# Tuning a minibinder against the antitoxin HicB

## The starting design

The starting design was a 79-residue minibinder that lay against HicB, the antitoxin of a bacterial toxin–antitoxin pair. All structures here were predicted, and every binding outcome was computed from them rather than measured.

Target sequence: MNVRHHTYRIIWSREDGEYVGLCAEFPSLSWLHGNQAKALAGIVRVVGETVSDMEAHGEAPPEPMSAKSYSGKFQVRTPPERHKALAMQATEQGVSINRYVTDKLCA

Starting binder sequence: SPEEEREDREAAERMARRVVKIYRFLGYRRITIAGPANDPEMVRRFLKEALQRAGVENVEVYLAIEYPDGIATFNIVIQ

Co-folded model of the target and the binder:
């Protein structure tokens, strides 16, 4: 598993005055540092160590989201009233509910 | 040194705030956090104390890895 392919983010914590290295696939891991580049290097390192530990104990680590296939099909659960409103709005616009909803989410 | 102890207490406070967010917002009970530590064992103690003051009473904090560049990782286990 190549941990460089996982989804990393570096955020600035205004409250703490430092950078926080994060990984989407490992939300419970963080690396705090005053230097942005070092925060990135650190989170990649601890993810690598966590993956190695999981593999050594027979656990399947989360695969990188970048390596996963997405069909473009997913289910959304809404209150029935909102489902009806979306269907009516799509009809009023002359488009499918899929197109109407996608335009709202991706604007 | 007293200056290093102050730095380590401040680092532990910052780590504790991050741990609390992960625990309370995301619901994880096993958390790994890394950050600066002049004396990693002192930071471990300060981190546990800070978490307890923040209301995380059934917490254990373990020093996991010490890096040569003055960084340490801590594993936090909440009940």

At the centre of the interface, the binder's first strand paired with a strand of HicB. Binder Thr32 made backbone hydrogen bonds with target Ser28 and Ser30, and binder Ala34 did the same with target Ser30 and Leu32. On one side of this pairing, the binder's first helix presented Arg14, Arg17 and Lys21 to an acidic patch formed by target Glu15, Asp16 and Glu18. On the other, binder Tyr67 and Ile71 rested against target Trp31, with the tyrosine also reaching Arg45 and Glu49 on a target helix.

Each step made one mutation in the running best, which at first was the starting design.

## Step 1: I33G

The mutation I33G, in the binder's first strand, sharply decreased predicted affinity. Ile33 had rested against target Ser30 and Leu32, and with glycine in its place no reliable bound arrangement emerged. Glycine offers no side chain for packing and makes a strand more flexible, so either effect could have undermined the pairing.

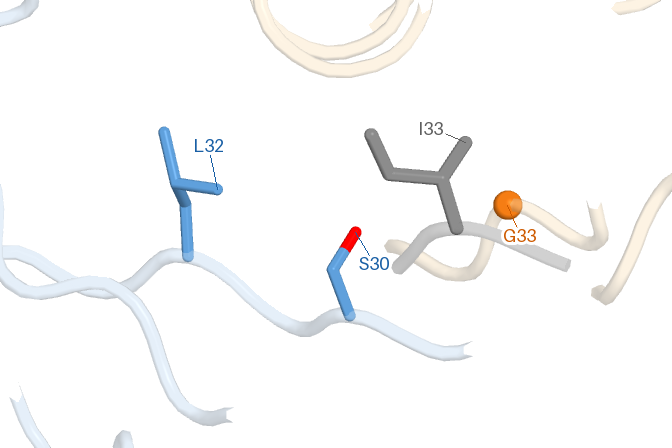
The I33G site with target Ser30 and Leu32, showing the old residue in gray, the new one in orange and the target's residues in blue. The close-ups each come from a single predicted structure, whose polar contacts are dashed; a bond that most other predictions lack is treated as absent in the text.

## Step 2: I33F

Placing phenylalanine at the same position, I33F, was predicted to impair binding severely. The complex could not be modelled with confidence, leaving no new contacts to inspect. Since both removing and enlarging the side chain were costly, the space beside target Ser30 and Leu32 probably suited a limited range of sizes.

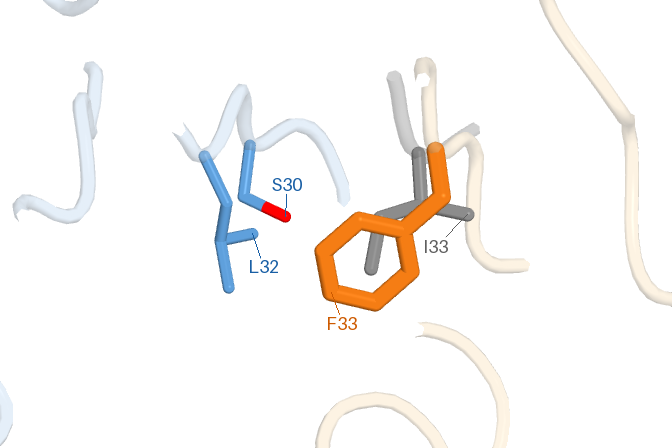
Binder mutation I33F beside target Ser30 and Leu32.

## Step 3: Y67F

With Y67F, in the binder's second strand, predicted binding was much weaker. Tyr67 had lain against target Trp31 and Arg45 while hydrogen bonding to target Glu49. Phenylalanine keeps the ring and lacks only the hydroxyl, which suggested that the hydrogen bond mattered, although the variant's placement was too uncertain to confirm this.

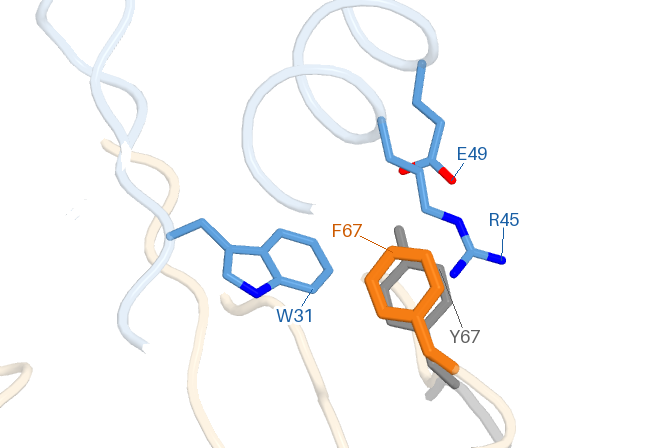
The Y67F variant laid onto the earlier design's pose, with target Trp31, Arg45 and Glu49.

## Step 4: I33V

Predicted affinity was lower after I33V. Valine, one carbon smaller than isoleucine, only grazed target Ser30 and Leu32, and binder Arg18 exchanged its hydrogen bond to target Ser30 for simple packing. The penalty was milder than for glycine or phenylalanine, plausibly because valine kept the branched, hydrophobic shape that suits a strand while filling the space less completely.

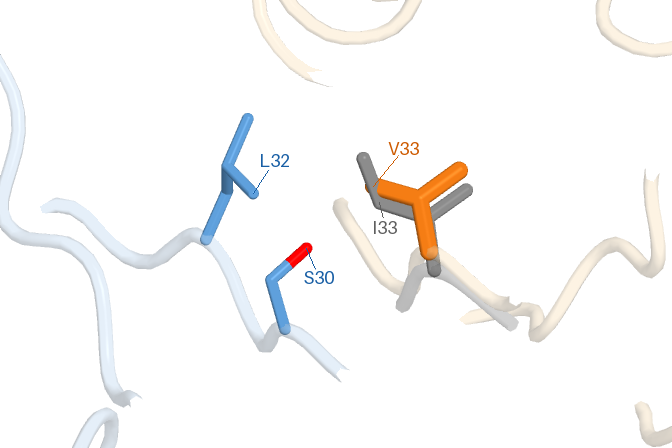
Binder mutation I33V next to target Ser30 and Leu32.

## Step 5: A34I

At the neighbouring strand position, A34I caused a large decrease in predicted affinity. Ala34 had tucked its methyl group against target Trp31 while its backbone took part in the strand pairing. The isoleucine variant had no dependable placement on HicB. A bulky side chain may have crowded the tryptophan and kept the two backbones apart.

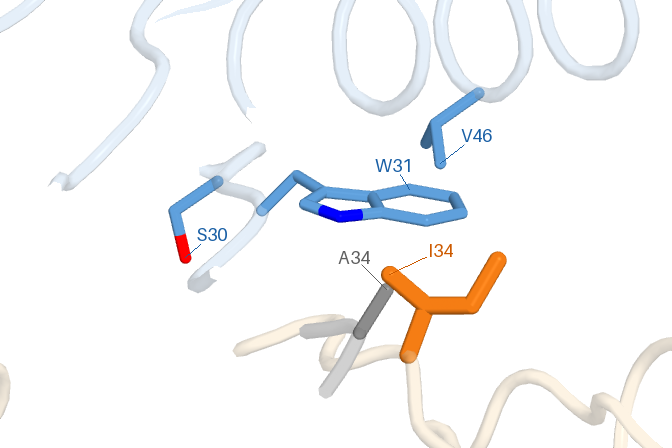
Binder mutation A34I with target Ser30, Trp31 and Val46.

## Step 6: R14E

Reversing a charge on the binder's first helix, R14E, made predicted binding far weaker. Arg14 had lain along target Asp16 and Glu18 and formed a salt bridge with the latter. No trustworthy complex was obtained for the variant, but repulsion was a reasonable inference, since glutamate would bring negative charge to an already acidic patch.

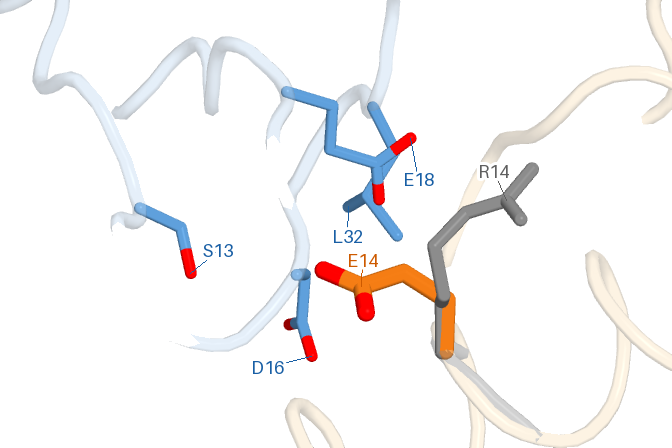
The R14E variant laid onto the earlier design's pose, with target Ser13, Asp16, Glu18 and Leu32.

## Step 7: I31N

The first-strand mutation I31N was predicted to impair binding. Ile31 had packed against target Ser28, which asparagine scarcely reached. Binder Ile22 also lost contact with that serine, binder Arg17 lost its salt bridge to target Glu15, and binder Arg18 lost its hydrogen bond to target Ser30. New packing by binder Arg18 against target Leu32 and by binder Tyr67 against target Glu49 apparently did not compensate. The starting design remained the running best.

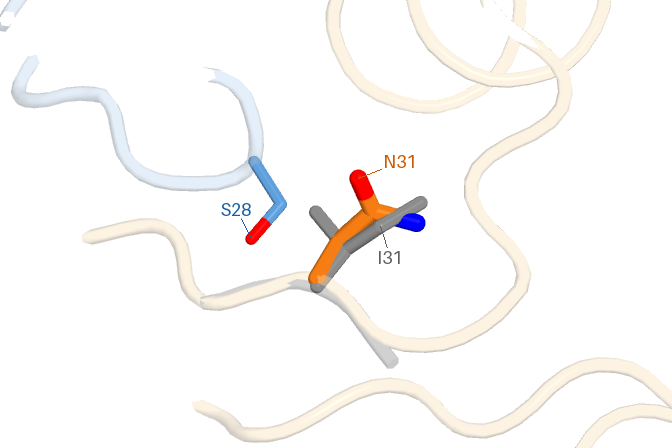
Binder mutation I31N beside target Ser28.

## Step 8: T73R

In the binder's third strand, T73R greatly increased predicted affinity. Thr73 had only brushed target Trp31, whereas arginine extended to the target helix, packing against Val46 and forming a salt bridge with Glu49. Arginine's hydrocarbon stem and charged tip seemed well matched to a site where a nonpolar residue adjoined an acidic one. The gain came despite the loss of the hydrogen bond from binder Arg18 to target Ser30, and T73R was carried forward.

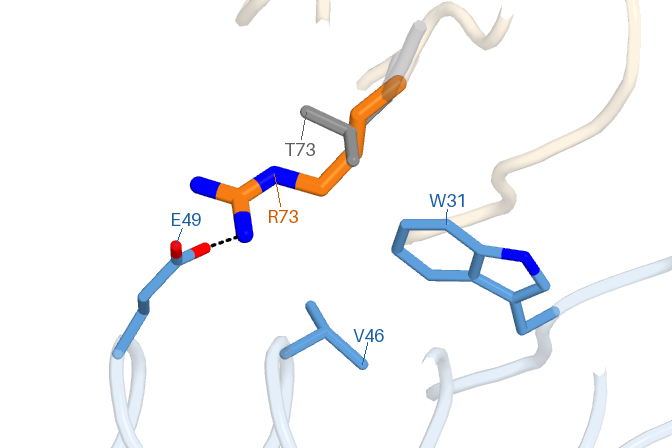
Binder mutation T73R with target Trp31, Val46 and Glu49.

## Step 9: M15V

Against the new running best, M15V in the first helix gave much lower predicted affinity. Methionine and valine each made only marginal contact with target Leu32, and binder Ile71 gained contact with target His33, so the contacts did not explain the result. Valine's poorer fit to helices was one possible cause.

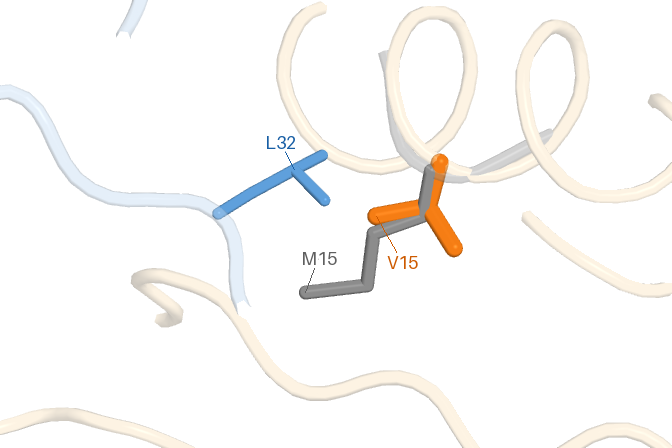
Binder mutation M15V near target Leu32.

## Step 10: A34G

Predicted binding became stronger with A34G, in the first strand. Glycine kept the backbone hydrogen bonds to target Ser30 and Leu32 but gave up alanine's contact with target Trp31. Binder Arg73 now lay against that tryptophan, binder Pro36 against target His33, and binder Tyr67 against target Glu49, although binder Ile33 lost its packing against target Ser30.

Taken with A34I, this suggested that position 34 had little room and that removing its side chain let the surrounding residues settle closer. The running best now carried T73R and A34G.

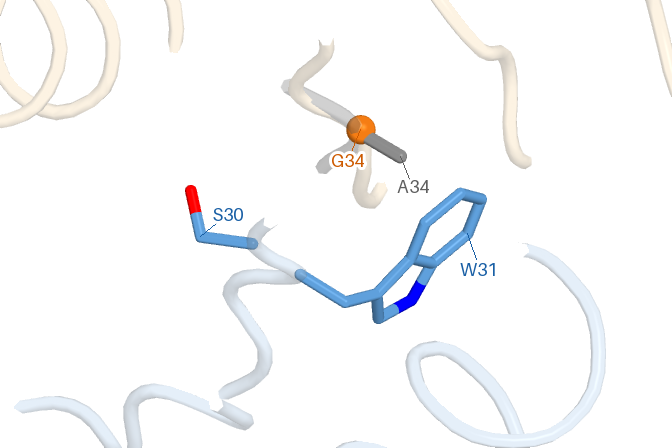
Binder mutation A34G with target Ser30 and Trp31.

## Step 11: Y67R

Introducing arginine into the second strand, Y67R, decreased predicted affinity steeply. The tyrosine's packing against target Trp31, Arg45 and Glu49 disappeared, as did its hydrogen bond to Glu49, and the new positive charge sat close to target Arg45. Together with Y67F, the result implied that this site needed both an uncharged ring and a hydrogen-bonding tip.

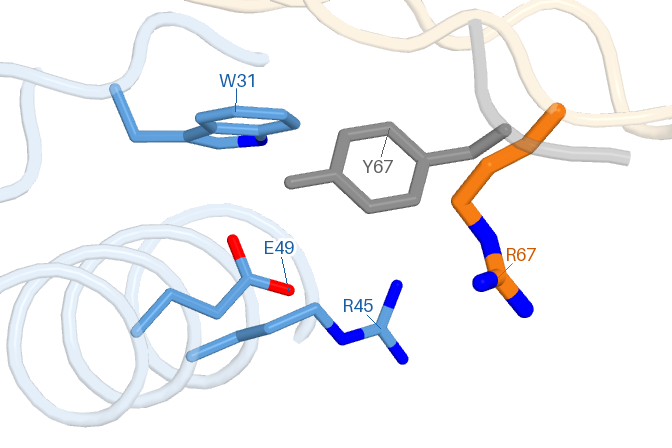
Binder mutation Y67R with target Trp31, Arg45 and Glu49.

## Step 12: R17L

On the first helix, R17L weakened predicted binding. Arg17 had packed against target Glu15 and formed salt bridges with it and with target Asp16, while leucine hardly met either residue. A shorter, uncharged side chain presumably had little to offer this acidic loop.

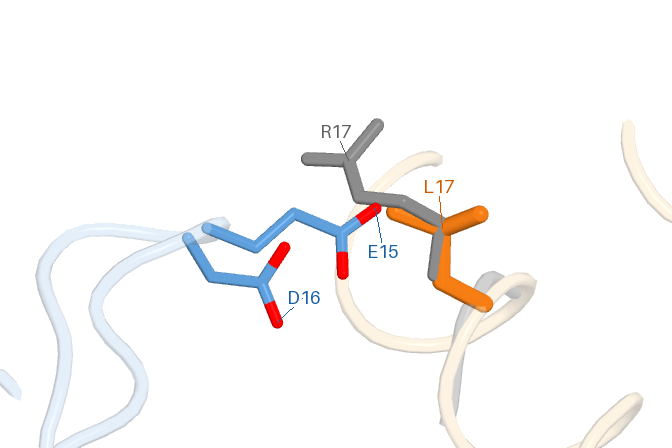
Binder mutation R17L beside target Glu15 and Asp16.

## Step 13: I33N

Predicted affinity was far lower with I33N, in the first strand. In the running best, Ile33 still packed against target Leu32, but the asparagine variant could not be placed on HicB with any certainty. Asparagine is only somewhat smaller than isoleucine and is polar. Alongside the glycine, phenylalanine and valine variants, it suggested that hydrophobic character mattered here as well as size.

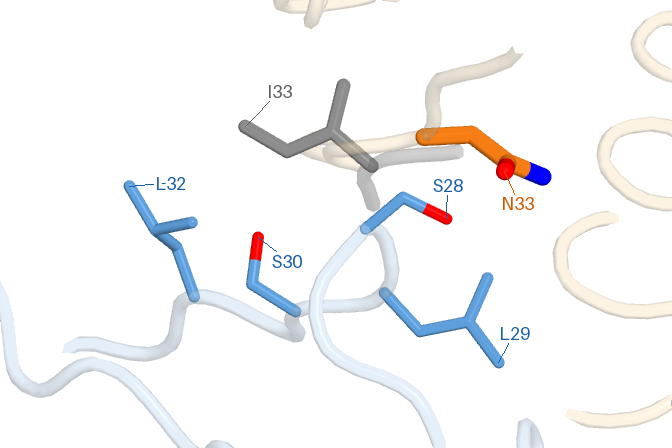
Binder mutation I33N with target Ser28, Leu29, Ser30 and Leu32.

## Step 14: P36E

Further along the first strand, P36E left predicted affinity essentially unchanged. Glutamate lay against target His33 as proline had, though it also brought negative charge near target Glu18. The position appeared tolerant of this exchange, perhaps because the histidine contact survived. The running best kept its proline.

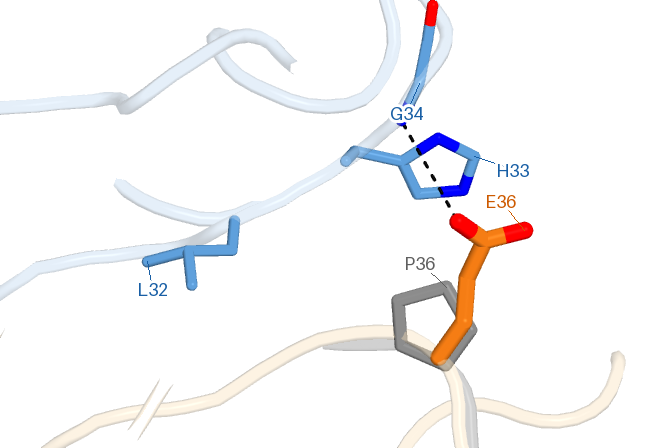
Binder mutation P36E with the target's Leu32, His33 and Gly34.

## Step 15: Y28A

The mutation Y28A, in the loop before the binder's first strand, was predicted to impair binding greatly. Tyr28 had covered target Pro27 and Ser28, whereas alanine kept only a faint contact with the serine. Elsewhere, binder Leu26 met target Pro27, binder Ile33 regained target Ser30, and binder Asp69 formed a salt bridge with target Arg45. Aromatic rings pack well against proline, and these additions apparently could not replace that broad surface.

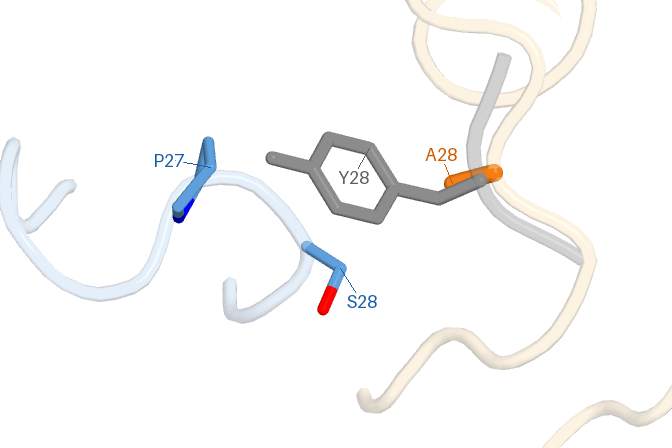
Binder mutation Y28A beside target Pro27 and Ser28.

## Step 16: R14L

With R14L, in the first helix, predicted binding was much weaker. Leucine still packed against target Asp16 and Glu18 but could not form the salt bridge to Glu18. Binder Ile31 gained packing against target Ser28, while binder Tyr67 lost its packing against target Glu49. Occupying the space at position 14 seemed insufficient without the positive charge.

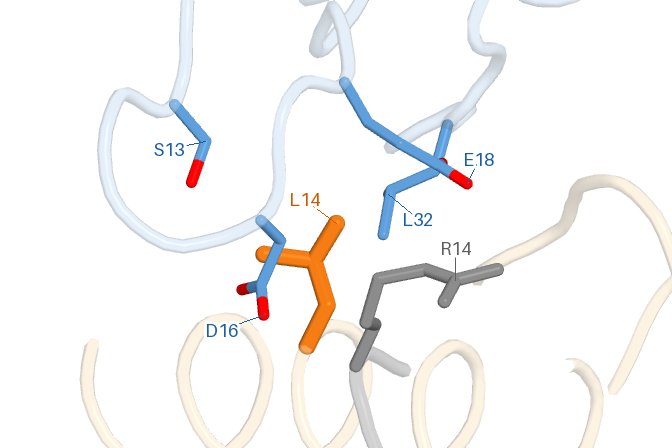
Binder mutation R14L with target Ser13, Asp16, Glu18 and Leu32.

## Step 17: R14Q

Glutamine at the same position, R14Q, produced a large decrease in predicted affinity. It rested against target Asp16 and hydrogen bonded to that residue's backbone, but the link to target Glu18 was gone, and binder Tyr67 again lost its packing against target Glu49. Acidic, hydrophobic and neutral polar replacements had all been costly, pointing to the salt bridge as arginine's likely contribution.

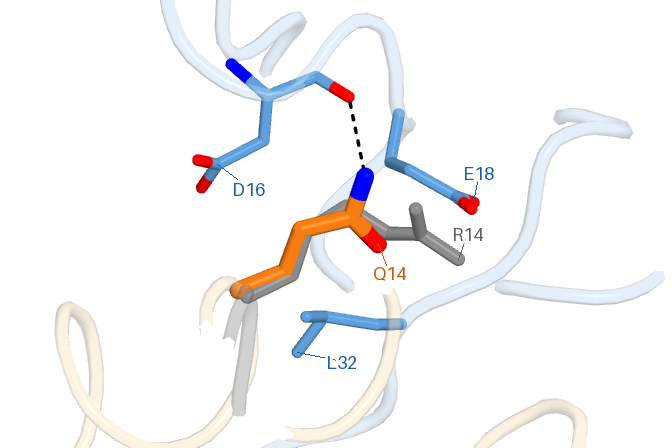
Binder mutation R14Q with target Asp16, Glu18 and Leu32.

## Step 18: I71S

The third-strand mutation I71S was predicted to improve binding. Serine preserved isoleucine's contact with target Trp31 and added a hydrogen bond to target Arg45, which also gained a salt bridge with Asp69 in the adjacent binder loop. A small polar residue probably suited this charged surface better than a bulky hydrophobic one. The mutation joined the running best.

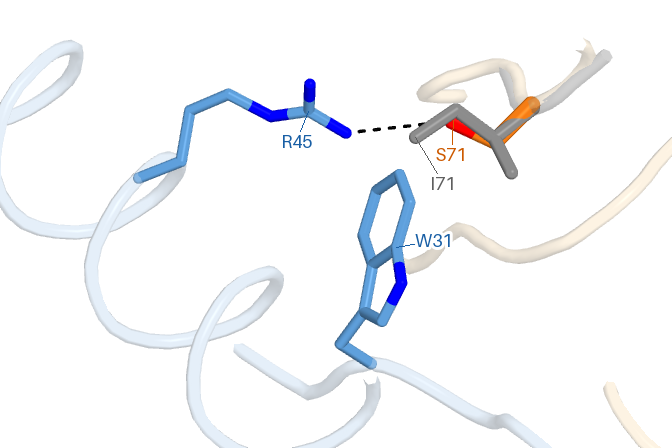
Binder mutation I71S with target Trp31 and Arg45.

## The design with A34G, I71S and T73R

The best design overall combined A34G, I71S and T73R. Its predicted affinity was far higher than that of the starting design, and its interface was modelled with confidence.

Final binder sequence: SPEEEREDREAAERMARRVVKIYRFLGYRRITIGGPANDPEMVRRFLKEALQRAGVENVEVYLAIEYPDGSARFNIVIQ

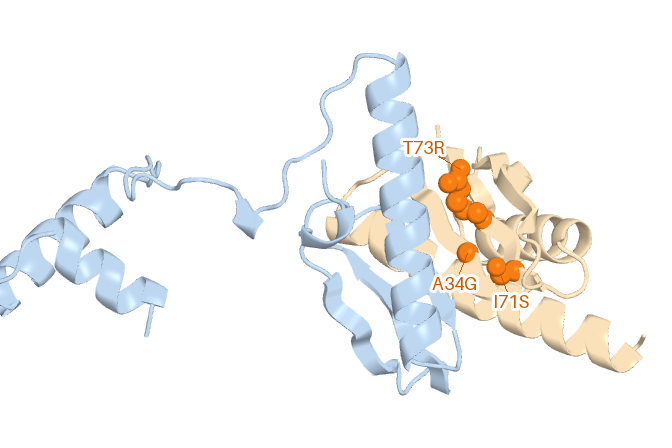
The whole final complex, with HicB in pale blue, the binder in pale orange and the side chains that differ from the start as orange spheres.

## What HicB wants from a binder

The predictions favored a strand paired closely with target Ser28, Ser30 and Leu32 through the backbone of binder positions 32 and 34. Position 34 did best with glycine and poorly with bulky isoleucine. Position 33 called for a medium-sized hydrophobic side chain against target Leu32, with isoleucine preferred to smaller, aromatic or polar alternatives. Near target Pro27 and Ser28, the predictions favored keeping the ring of binder Tyr28 and choosing isoleucine over asparagine at binder position 31.

Facing the acidic patch, they favored positive charge on the binder's helix, especially Arg14 against target Glu18, and also Arg17 against target Glu15 and Asp16. Neutralizing either arginine, or reversing the charge at position 14, lowered predicted affinity. Binder Met15 was strongly preferred to valine, for reasons the contacts left open.

Around target Trp31 and the neighbouring helix, the preferred binder residues were Tyr67, with both ring and hydroxyl, a small polar Ser71 beside target Arg45, and a long, basic Arg73 reaching target Val46 and Glu49. Charge on this face needed careful placement: the predictions favored arginine where it paired with target Glu49, and disfavored it where it replaced the tyrosine and approached target Arg45.